The target is a GSKIP domain-containing protein from butterflies (Papilionoidea), possibly just one domain of it.

Target sequence: MSEQVLDQNTWPKEAEAAINDIKKHVKTACISTALKNTNQCVYLNLTTLEDLNYCIEMSAAGFRVVGRKYDDTNLATIENMNYETPYALLNSISQKYRESFGGELMNKLLDLAKKTDG

Starting nanobody, numbered sequentially along the chain, as is the target: QVQLQESGGGLVQAGGSLRLSCAASGSIFSTNVMGWYRQAPGKQRELVAAITEVGRTYYANSVKGRFTISRDNAANTVYLQMNSLKPEDTAVYYCNVLGAERLSDIGQYWGQGTQVTVSS

Computed backbone of the complex, before any changes:
Amino acid sequence: MSEQVLDQNTWPKEAEAAINDIKKHVKTACISTALKNTNQCVYLNLTTLEDLNYCIEMSAAGFRVVGRKYDDTNLATIENMNYETPYALLNSISQKYRESFGGELMNKLLDLAKKTDG
Amino acid sequence: QVQLQESGGGLVQAGGSLRLSCAASGSIFSTNVMGWYRQAPGKQRELVAAITEVGRTYYANSVKGRFTISRDNAANTVYLQMNSLKPEDTAVYYCNVLGAERLSDIGQYWGQGTQVTVSS
């Protein structure tokens, strides 16, 4: 399978997939409506379980915090840390994300163990 | 790719203690659950204990109060302290790691197992 080149019509679909993966482990995650996506990126607004707000840029370079409030890109000119995945970013900025996802993984282990009863 | 190596099994008299260790090497996921299963002859493999990175634990009812699971995250090593051992604890004990970046893509890894034999 070849890699697809993302554009302003496909970035929102990739962003929705990322949001679906993390939404159980944050308070809010949505695509920004105030910041328009481009051929190079899309913006996400995120509230962690700690009630901290972030604006995240999703691009070919990865996931990057660009602001500490919704629809804010004040950090875009100084922030250089790009995470390969939204999970890596959240693991870095949210302890309650780590606890919540680890709990889900434990539940998955317990579910798998129950199947060996049959 | 994760490789698991158990140690600490052996023969012990009923009422005795053993401490199992399992070191994980290779590309372990940043989020993982480490645990121990056991399988006695003629029986299905059962989950004995598990522990998350933050220290949340699970124990099977048959071992509660007797077994203690712990982990050293810096060493990627999980331990099972088994006290007040009974002949019914005789089994091959397997180290297990469940790791993931996302719940739709979970890796489960097993050690080769270590024999624990409890004589009466």

All structures and outcomes here are computed predictions that no experiment has tested.

Problem: If we make R56N/N96M/E101L in the starting nanobody, do we lose affinity?

Solution: Yes, predicted affinity falls, so the starting design remains the parent. In CDR3, Glu101 lies against target Tyr87, which leucine only grazes. Met96 improves contact with target Leu109, while CDR2 position 56 stays marginal. Losing the tyrosine packing may matter, but this round cannot separate the mutations.

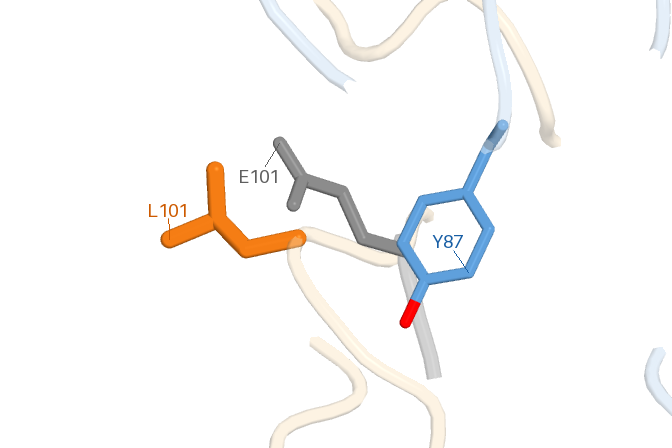
E101L beside target Tyr87, with the old side chain gray (overlaid on the new pose), the new one orange and the target blue. The close-ups each come from a single predicted structure, whose polar contacts are dashed; the text goes by what most predictions agree on, which may be fewer bonds.

Problem: Quick check on A50V in CDR2: gain, loss or wash?

Solution: A large predicted loss. Ala50 rests on target Met106, and valine also reaches Leu109. Elsewhere, binder Ser30 loses its hydrogen bond to target Asn91, and binder Leu98 leaves target Lys108 and Leu112. The extra bulk may shift the nanobody on the helix.

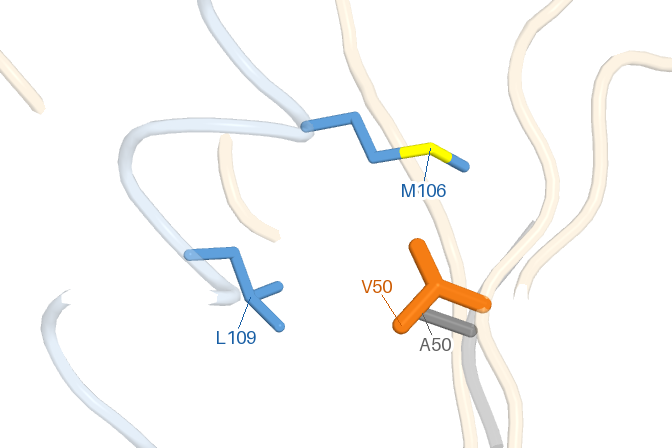
A50V with target Met106 and Leu109.

Problem: Claim: L103M in CDR3 makes a better binder than the parent. Agree or disagree?

Solution: Agree, it is predicted to bind better and becomes the parent. Methionine keeps leucine's contacts with target Phe101, Glu104 and Leu105 and adds Lys108. Its flexible, unbranched chain may settle more easily along this partly greasy surface.

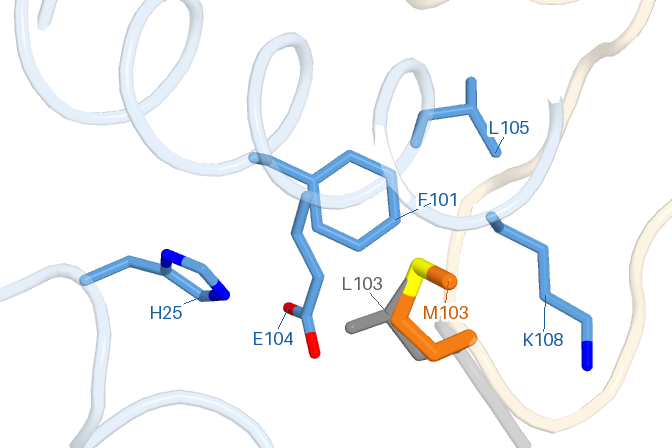
L103M among target His25, Phe101, Glu104, Leu105 and Lys108.

Problem: Does A50I cost us affinity?

Solution: Yes, modelled affinity drops, and Ala50 stays. Isoleucine extends beyond target Met106 to Leu109 and Leu110, but binder Arg56 loses a hydrogen bond to target Asn107 and binder Leu98 lets go of target Leu112. As with valine, local packing seems to come at the expense of the wider fit.

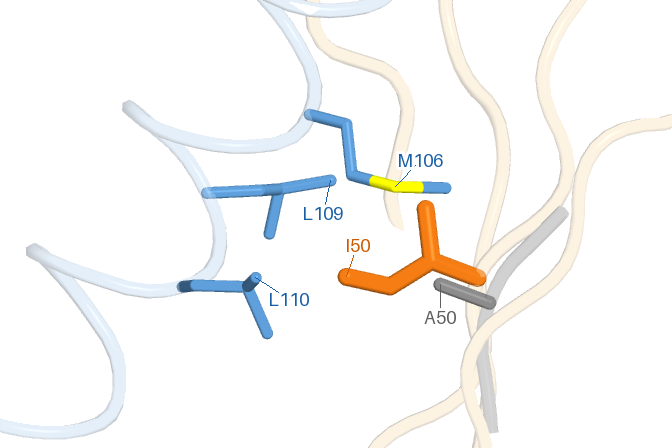
A50I with target Met106, Leu109 and Leu110.

Problem: Is S30V/T31I/T52I, spanning CDR1 and CDR2, a gain, a loss or a wash?

Solution: A predicted wash, leaving the parent unchanged. Thr31 packs on target Phe101, and isoleucine adds Asn91, Tyr97 and Arg98. Ile52 adds target Gly102 to threonine's Met106 contact, while position 30 still just brushes Asn91. Covering polar groups with hydrocarbon may offer little net benefit.

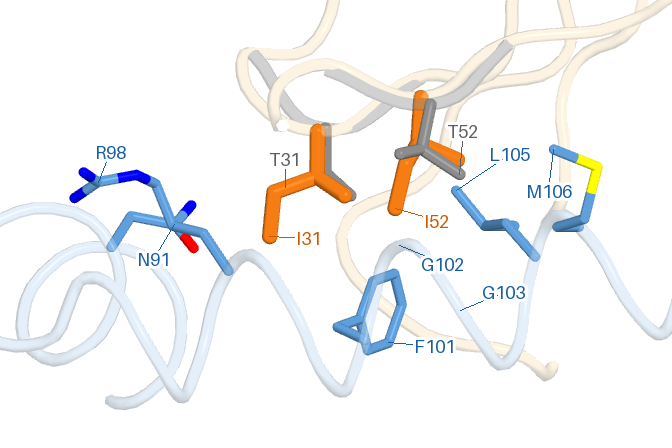
T31I and T52I near target Asn91, Arg98, Phe101, Gly102 and Met106.

Problem: Claim: the CDR3 variant L98F/G99E/I106L outbinds the parent. Agree or disagree?

Solution: Disagree; computed binding is about equal, and the parent stays. Phe98 meets the same target residues as leucine: Leu105, Lys108, Leu109 and Leu112. Position 99 remains peripheral, and Leu106 keeps target Lys108 but drops Leu105. Binder Glu101 gains target Thr85, while Met103 loses target Lys108. Either hydrophobic side chain appears workable at 98.

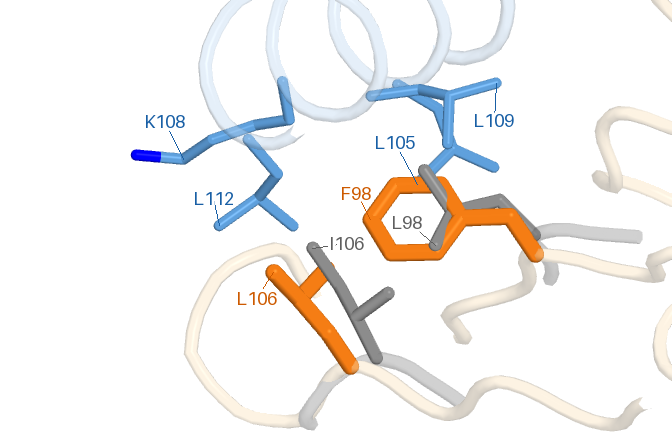
L98F and I106L against target Leu105, Lys108, Leu109 and Leu112.

Problem: If we make I28L/T31N/G99S, do we lose affinity?

Solution: No, we are predicted to gain it, and all three mutations join the parent. In CDR1, Asn31 keeps threonine's packing on target Phe101 and adds hydrogen bonds to Asn91 and the Arg98 backbone. Leu28 and Ser99 have no lasting target contact. Binder Val54 picks up target Arg98 and Glu101 picks up Thr85, while Ala100 eases off target Phe101. Asparagine's amide, both donor and acceptor, is the likeliest contributor, though it is not tested alone.

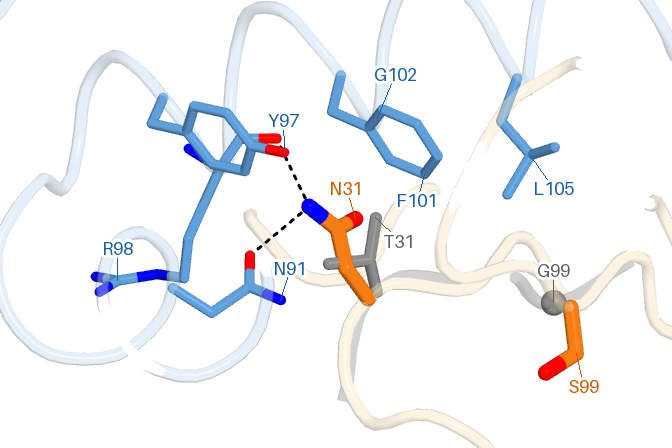
T31N and G99S near target Asn91, Arg98, Phe101 and Leu105.

Problem: Quick check on R56S/G107R/Q108E: gain, loss or wash?

Solution: A wash in the prediction, so none is kept. Binder position 56 only skims target Met106 and position 108 only skims Leu112, before and after, while 107 makes no steady contact. Binder Val33 gains target Leu109 as Tyr37 loses it. These charge changes probably lie too far toward the rim to matter.

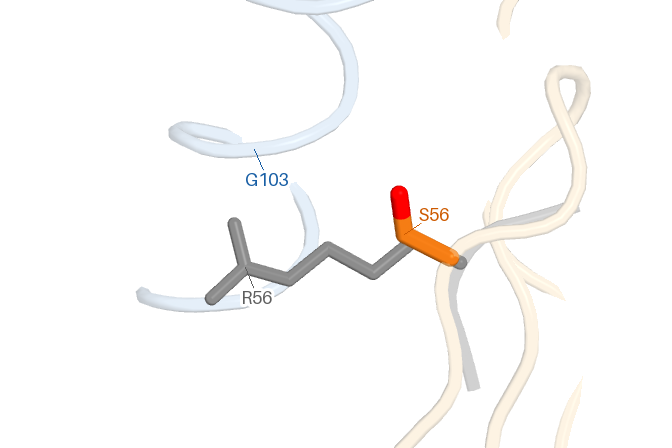
R56S near target Gly103.

Problem: Claim: Y58S/R102G/M103L binds better than the parent. Agree or disagree?

Solution: Disagree; it is expected to bind worse and is dropped. In CDR2, Tyr58 spans target Met106 and Leu110, whereas serine reaches only Met106. Glycine removes Arg102's salt bridge to target Asp21 and most of its packing on Tyr87. Leu103 lacks methionine's contacts with target Leu105 and Lys108. Each could contribute, and the last undoes an earlier gain.

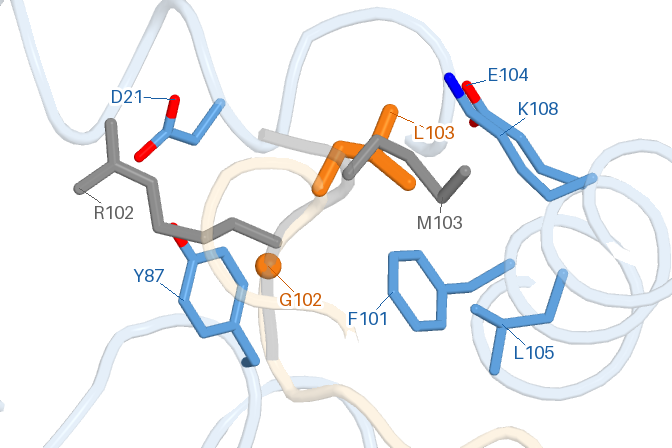
M103L and R102G near target Asp21, Tyr87, Phe101, Glu104, Leu105 and Lys108.

Problem: If we make G107R alone, does affinity suffer?

Solution: No, predicted affinity holds, and the parent is retained. Neither glycine nor arginine at this CDR3 position keeps contact with the target, so the added charge apparently has no partner.

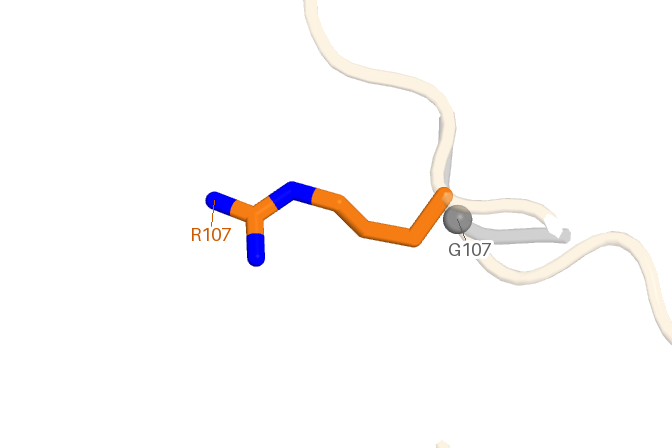
G107R, with no target residue close enough to draw.

Problem: Gain, loss or wash for N32G/A50T/I51L?

Solution: A predicted loss, so the parent stands. Thr50 packs on target Met106 as alanine does, Leu51 stays marginal, and Gly32 gives up a faint touch on target Leu105. Meanwhile, binder Asn31 loses its hydrogen bonds to target Asn91 and Arg98. A neighbouring glycine may loosen CDR1, or the branched residue at 50 may disturb the fit.

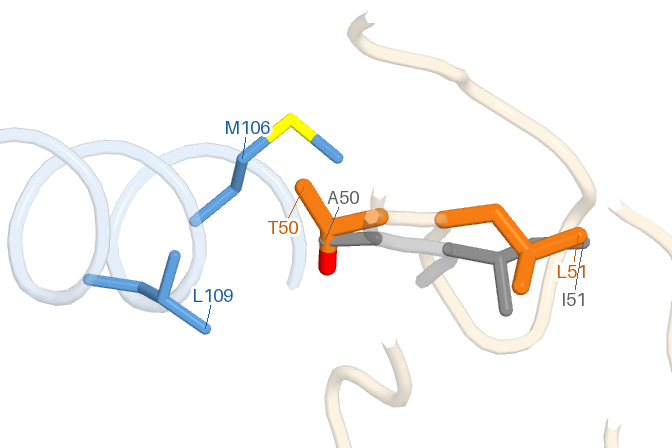
A50T and I51L near target Met106 and Leu109.

Problem: Claim: N31T/V33L/A50E improves on the parent. Agree or disagree?

Solution: Disagree; modelled binding is weaker, and the variant is discarded. Thr31 keeps target Phe101 but lacks asparagine's hydrogen bonds. Leu33 and Glu50 both newly reach target Leu109, which framework Tyr37 loses. A carboxylate beside target Met106 and Leu109 is probably costly, though the blame cannot be assigned to one mutation.

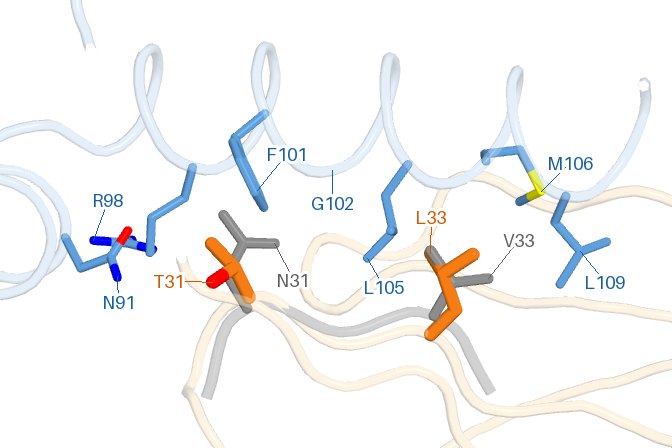
N31T and V33L near target Asn91, Arg98, Phe101, Leu105, Met106 and Leu109.

Problem: Do we lose affinity with A100G in CDR3?

Solution: No, computed affinity is about the same, and the parent keeps Ala100. Alanine only grazes target Phe101 and Leu105, and glycine still grazes Phe101. The methyl group seems to contribute little.

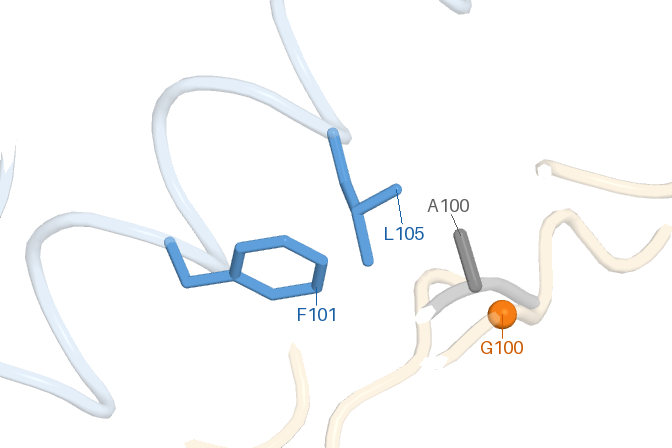
A100G beside target Phe101 and Leu105.

Problem: Quick check on I106L alone: gain, loss or wash?

Solution: A predicted wash, so Ile106 stays. Leucine holds target Lys108 but not Leu105. Also lost are binder Asn31's hydrogen bond to target Asn91, Glu53's salt bridge to target Arg98 and Leu98's packing on target Leu112. The contacts do not explain the tie, but suggest that none of these is indispensable.

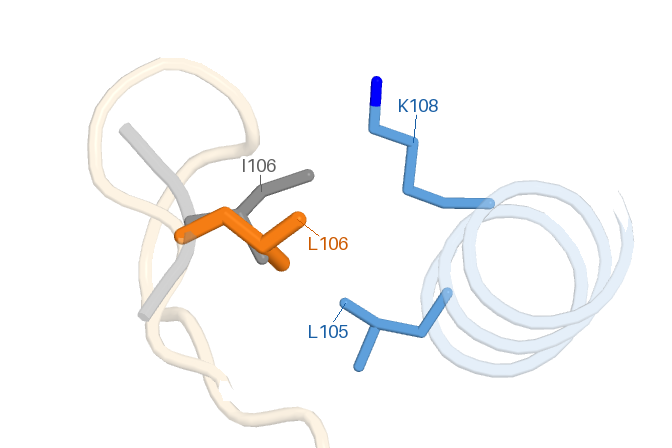
I106L with target Leu105 and Lys108.

Problem: Claim: N31S/E53R/A100P is a better binder than the parent. Agree or disagree?

Solution: Disagree; it is predicted to bind far worse and is set aside. No reliable bound arrangement emerges, so explanations rest on the parent's contacts. Serine may be too short for Asn31's hydrogen bonds, arginine replaces the CDR2 glutamate that pairs with target Arg98 with a like charge, and proline could distort CDR3.

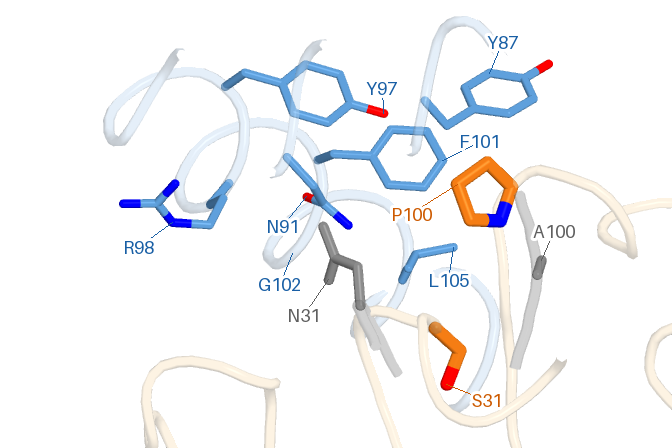
N31S and A100P in an uncertain pose near target Tyr87, Asn91, Arg98 and Phe101.

Problem: If we make M103I, do we lose affinity?

Solution: No, predicted affinity is kept, though Met103 remains in the parent. Isoleucine packs on target Glu104 and Leu105 but gives up Phe101 and Lys108. Reaching Lys108 therefore cannot fully explain methionine's advantage over leucine, and the contacts leave that difference unresolved.

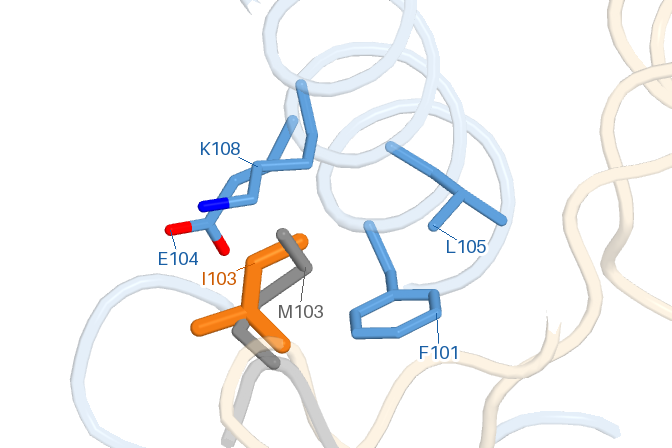
M103I near target Phe101, Glu104, Leu105 and Lys108.

The best design overall carries I28L/T31N/G99S/L103M. It is predicted to bind better than the starting nanobody, with moderate confidence in the modelled interface.

Final sequence: QVQLQESGGGLVQAGGSLRLSCAASGSLFSNNVMGWYRQAPGKQRELVAAITEVGRTYYANSVKGRFTISRDNAANTVYLQMNSLKPEDTAVYYCNVLSAERMSDIGQYWGQGTQVTVSS

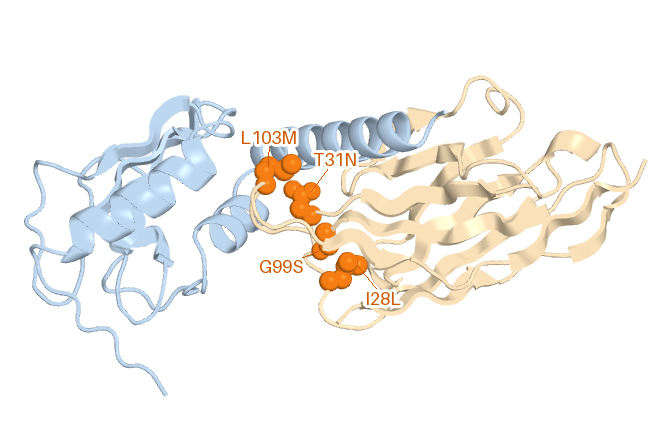
The final complex, with the target pale blue, the binder pale orange and the mutated side chains as orange spheres.

The predictions favor hydrophobic cover along the target helix bearing Phe101, Leu105, Met106, Leu109, Leu110, Leu112 and Ala113. Binder Val33, Tyr37, Leu47, Tyr58, Leu98 and Ile106 supply much of it, with methionine or isoleucine at 103. Position 50, against target Met106, does best as alanine: every variant with something larger there fares worse.

Around that core, the predictions favor matched polar partners: binder Asn31 for target Asn91 and the Arg98 backbone, Glu53 for target Arg98, Glu101 for target Thr85 and Tyr87, and Arg102 for target Asp21. The evidence for these comes from combined mutations, so their individual worth is uncertain. Binder positions 56, 107 and 108 appear tolerant but offer no predicted gain. What to avoid is bulk at 50, stripping away the polar partners, and assuming that more contact means a better fit.